User: How does a small protein grip a surface where exposed aromatic rings sit among acidic and basic side chains? The target is L-fucose mutarotase, and the binder is an 83-residue minibinder.

Target sequence: MLKSIDPLLSGACLHLLDEMGHGDQLGLVDRNFPAHRYGKPVIDLRGADTAAAARALFSVLPLDSFVTEPIRRMEIDDAPEKINESTAALQNLADAAHGAPVRIGSLERFAFYDAAQQAYAFVQTGETIGYSCYLIRKGVV

Starting binder: GSGLSPEEQYRRIDAIIDADPEAAPFRLSPKSRAREAALPPAVRLRRALVRFVLGMGGRPLSALSPEARRLLADAREELRRQQ

Model: It has to cover the rings with nonpolar atoms while giving nearby charges suitable partners. The structures and binding outcomes here are plausible, but all are computed, not measured. Each variant is compared with the baseline, the best binder so far.

User: Binder Leu54, in helix 3, nestles against target Pro34, Arg37, Tyr38 and Tyr113, with a backbone hydrogen bond to Arg37. Does L54F weaken or strengthen binding?

Model: It weakens predicted binding greatly. No reliable bound structure emerges, so new contacts are unknown. Phenylalanine is also hydrophobic, but its broad, rigid ring may not fit where branched leucine does.

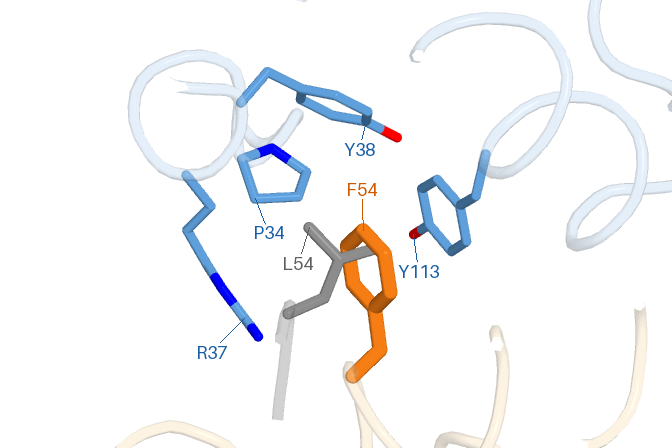
L54F beside target Pro34, Arg37, Tyr38 and Tyr113, with the old side chain gray, the new one orange and target residues blue. Only one of the repeated predictions is pictured each time, with dashes for its possible hydrogen bonds; some don't hold up in repeat predictions, and the text doesn't count them.

User: Binder Arg35, in helix 2, forms salt bridges with target Asp78 and Glu108. Say whether R35K hurts or helps.

Model: It hurts predicted binding. Lysine keeps the charge but only grazes Asp78, and the bridges disappear. Arginine's longer reach and wide guanidinium group probably let it span these acids.

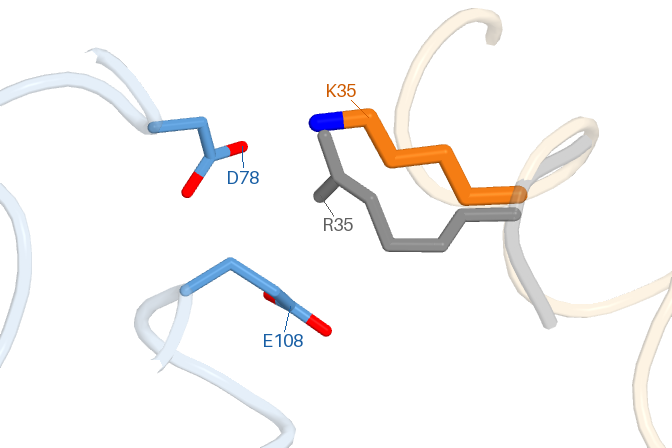
R35K with target Asp78 and Glu108.

User: If the baseline acquires R35H+L54E, replacing both that bridging arginine and the leucine among the target's tyrosines, which way would binding move?

Model: Sharply downward, most likely, and the model cannot place the binder with confidence. Histidine is short and mostly neutral, while glutamate brings charge into a largely nonpolar niche. Either could be responsible.

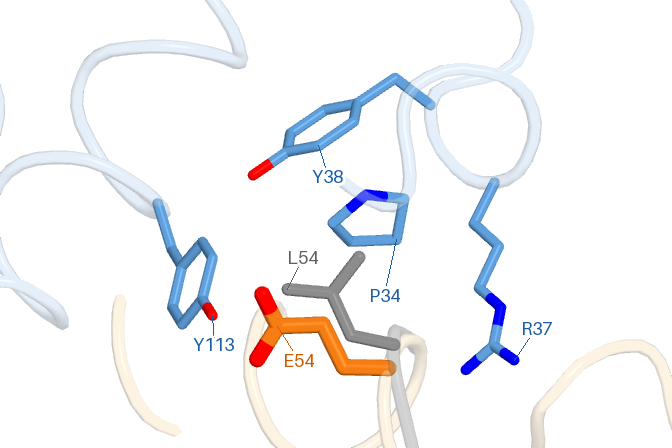
L54E, overlaid on the baseline's pose, with target Pro34, Arg37, Tyr38 and Tyr113.

User: In the binder, loop residue Arg27 brushes target Phe110, and Arg51 of helix 3 rests against that ring. Is binding enhanced by R27M+R51V?

Model: No, it is predicted to be greatly diminished, with no dependable docking. Valine may be too short to cover the ring as arginine does, but the substitutions cannot be judged separately.

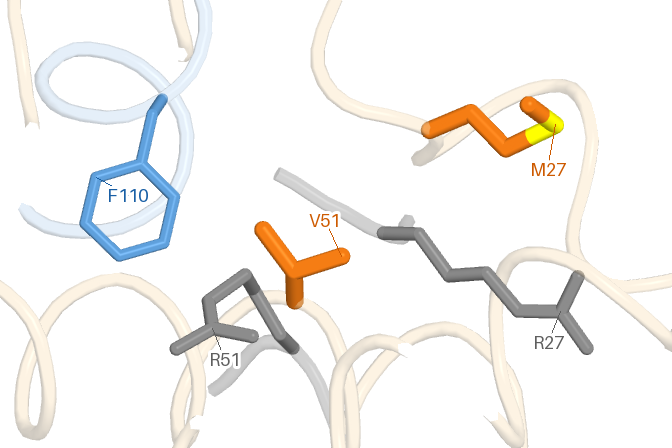
R27M+R51V around target Phe110.

User: R51Y+L54A changes the binder's arginine on target Phe110 and its leucine by target Tyr38 and Tyr113. Where does it stand relative to the baseline?

Model: Far behind in the prediction, with the binding geometry unresolved. Alanine probably leaves leucine's space unfilled, though the new tyrosine could also contribute.

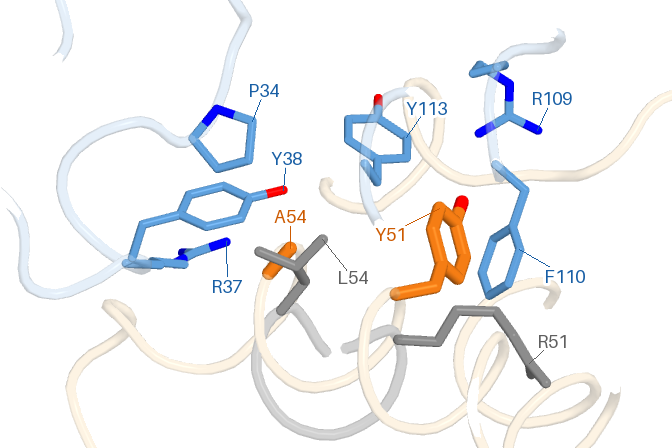
R51Y+L54A with target Pro34, Arg37, Tyr38, Arg109, Phe110 and Tyr113.

User: L54Y alone replaces the leucine lying against target Pro34 and the tyrosines. Should it bind worse than the baseline?

Model: Yes, much worse by prediction, and no trustworthy complex forms. Together with phenylalanine, this suggests the niche accommodates aromatic rings poorly.

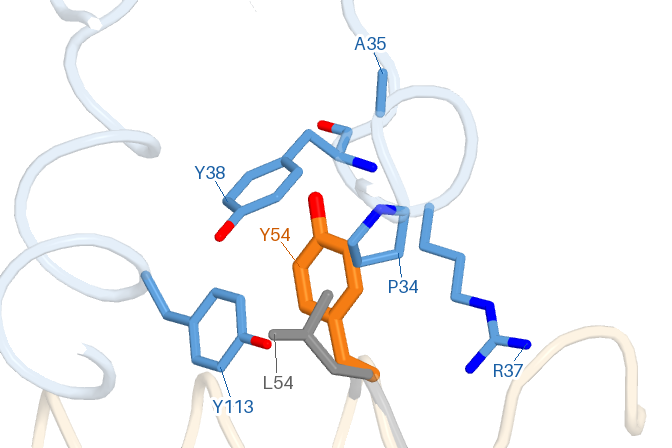
L54Y, overlaid on the baseline's pose, with target Pro34, Ala35, Arg37, Tyr38 and Tyr113.

User: Binder Ser32, in helix 2, sits against target Phe110. Does S32Q weaken or strengthen binding?

Model: It strengthens predicted binding, and this variant becomes the baseline. Glutamine keeps the Phe110 contact and hydrogen-bonds to target Asp78, probably because its longer side chain carries an amide within reach. The gain comes despite lost salt bridges from binder Arg35 to target Glu108 and from binder Arg47 to target Asp114.

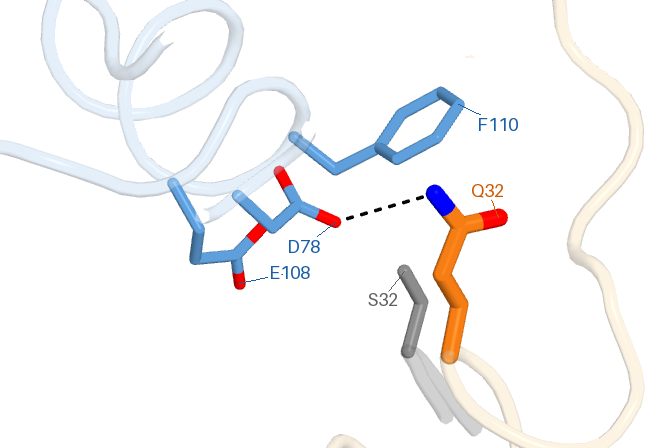
S32Q with target Asp78, Glu108 and Phe110.

User: In the baseline's helix 3, Val50 contacts target Tyr113 and Gln117, while Gly55 has no steady partner. Does V50I+G55A hurt or help?

Model: It helps predicted binding, so both substitutions join S32Q in the baseline. Ile50 lies against target Tyr38, Asp114 and Gln117, and Ala55 skims target Arg37. Binder Arg35 regains its bridge to target Glu108, and binder Leu79, in helix 4, meets target Gln117. Isoleucine may fill the space better and alanine may steady the helix, but neither can be credited alone.

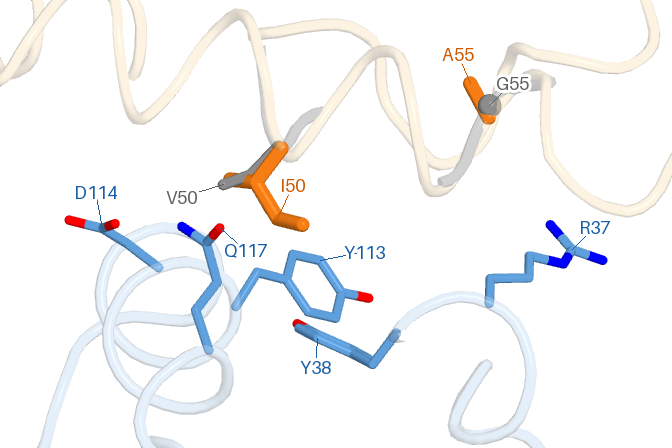
V50I+G55A with target Arg37, Tyr38, Tyr113, Asp114 and Gln117.

User: Binder Ile50 and Leu54 now both touch target Tyr38. With I50V+L54K, which direction would binding move?

Model: Steeply downward, most likely, with no convincing bound arrangement. Burying lysine's charge could be costly, although the return to valine may also matter.

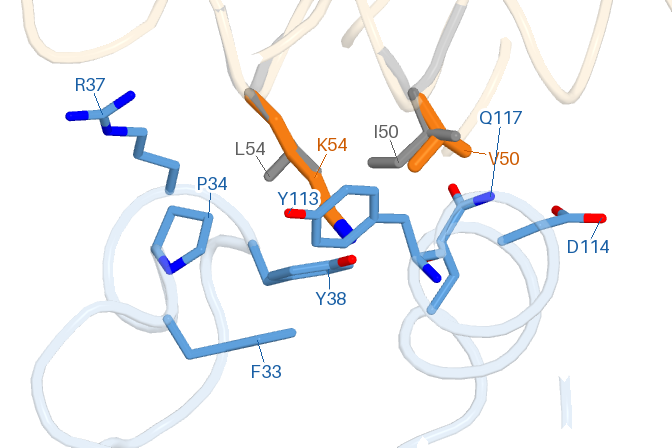
I50V+L54K, overlaid on the baseline's pose, with target Pro34, Arg37, Tyr38, Tyr113, Asp114 and Gln117.

User: Binder Gly58, in a loop, makes marginal contact with target Arg37, and Leu54 still occupies its niche by the tyrosines. Is binding enhanced by L54F+G58Q?

Model: No, the predicted loss is large, and the binder's placement is uncertain. L54F alone did similar damage earlier, so this says little about glutamine.

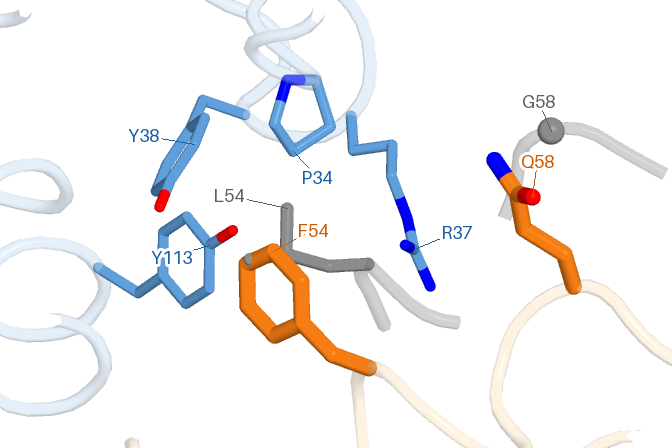
L54F+G58Q with target Pro34, Arg37, Tyr38 and Tyr113.

User: Binder Phe26, in a loop, leans on target Tyr113. Where does F26W stand?

Model: About level in predicted binding, so the baseline keeps phenylalanine. Tryptophan retains Tyr113 and also reaches target Pro34. There seems to be room for a larger ring here, but no clear reward.

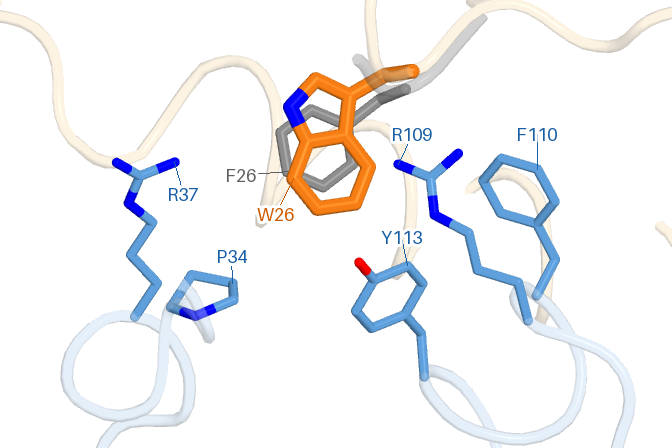
F26W with target Pro34, Arg37, Arg109, Phe110 and Tyr113.

User: R35Q+R51K replaces the binder's arginine bridging target Asp78 and Glu108 and the one covering target Phe110. Should it bind worse?

Model: Yes, it is expected to bind far worse, and no credible pose appears. Glutamine cannot form salt bridges, and lysine lacks arginine's flat face for lying against a ring. Their shares of the loss are unknown.

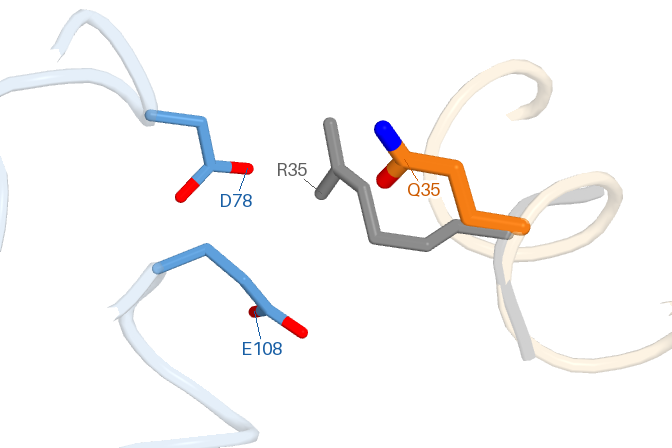
R35Q, overlaid on the baseline's pose, with target Asp78 and Glu108.

User: Binder Arg47, in helix 3, pairs with target Glu108 and contacts target Ala111 and Asp114. Does R47E weaken or strengthen binding?

Model: It weakens computed binding severely, leaving no well-defined complex. Reversing the charge between these acids probably turns attraction into repulsion.

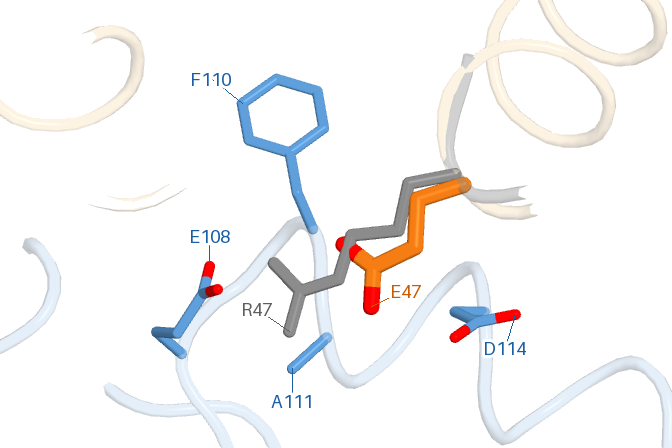
R47E, overlaid on the baseline's pose, with target Glu108, Phe110, Ala111 and Asp114.

User: Binder Val53, also in helix 3, has only a light contact with target Arg37. Does V53R hurt or help?

Model: It hurts predicted binding badly, and valine stays. Yet the arginine hydrogen-bonds to target Gln117 and the backbone of target Arg37, and lies against target Tyr38, which binder Ile50 no longer touches. That displacement may matter, but the contacts do not explain so large a drop.

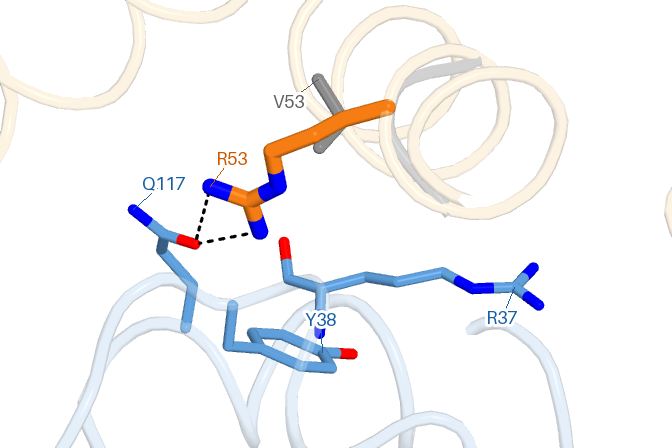
V53R with target Arg37, Tyr38 and Gln117.

User: If that same valine near target Arg37 takes the opposite charge, as V53E, which way would binding move?

Model: Far downward, most likely. Glutamate forms a salt bridge with Arg37, and binder Arg47 regains its bridge to target Asp114, while binder Leu79 loses target Gln117. The contacts again leave the drop largely unexplained. Since both charges fare poorly, this position may prefer a compact, uncharged side chain.

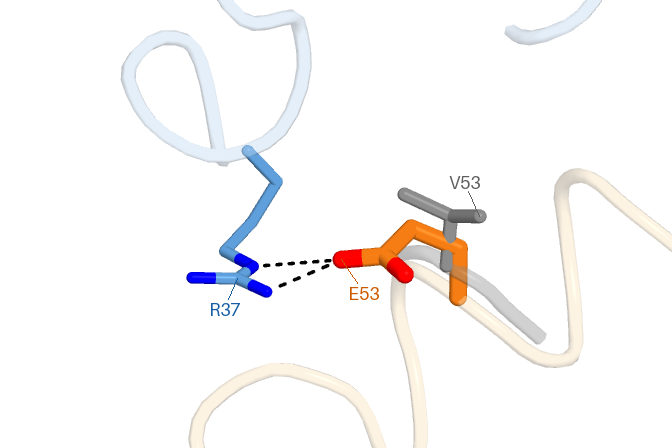
V53E with target Arg37.

User: Binder Leu54 still contacts target Pro34, Tyr38 and Tyr113, and its backbone bonds to target Arg37. Is binding enhanced by L54F alone on the present baseline?

Model: No, it is greatly diminished in the prediction, again without a reliable structure. The substitutions carried forward apparently make the niche no more welcoming to a ring.

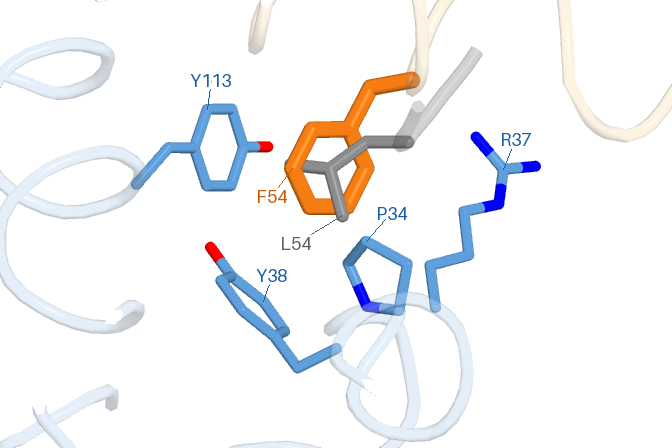
L54F with target Pro34, Arg37, Tyr38 and Tyr113.

User: Which design is best overall?

Model: The one carrying S32Q+V50I+G55A. It is predicted to bind far better than the starting binder, with a confidently modelled interface.

Its sequence: GSGLSPEEQYRRIDAIIDADPEAAPFRLSPKQRAREAALPPAVRLRRALIRFVLAMGGRPLSALSPEARRLLADAREELRRQQ

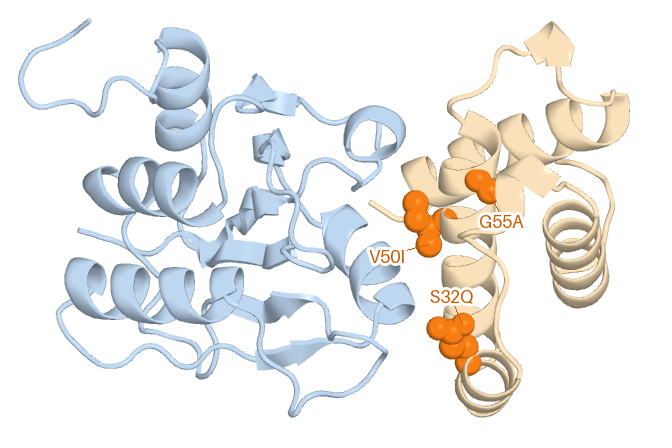
The final complex, with the target pale blue, the binder pale orange and side chains that differ from the start as orange spheres.

User: What does this target want from a binder?

Model: The predictions favor closely fitted aliphatic side chains by the target's tyrosines: leucine at binder position 54, and isoleucine at 50 together with alanine at 55. Target Tyr113 also accepts either phenylalanine or tryptophan at binder position 26.

For the acidic patch, they favor binder Arg35 bridging target Asp78 and Glu108, binder Arg47 pairing with Glu108, and binder Gln32 hydrogen-bonding to Asp78. Gln32 also covers target Phe110 alongside binder Leu28 and Arg51, though Arg51 is only ever changed in combination. Binder Arg46 pairs with target Asp114, binder Pro25 makes a backbone hydrogen bond to target Arg109, and binder Leu79 touches target Gln117, all untested by substitution.

On the binder, the predictions argue against rings at 54 and, less directly, charged or tiny residues there. They also disfavor lysine at 35, an acid at 47, and either charge at 53, even when it makes attractive-looking new contacts.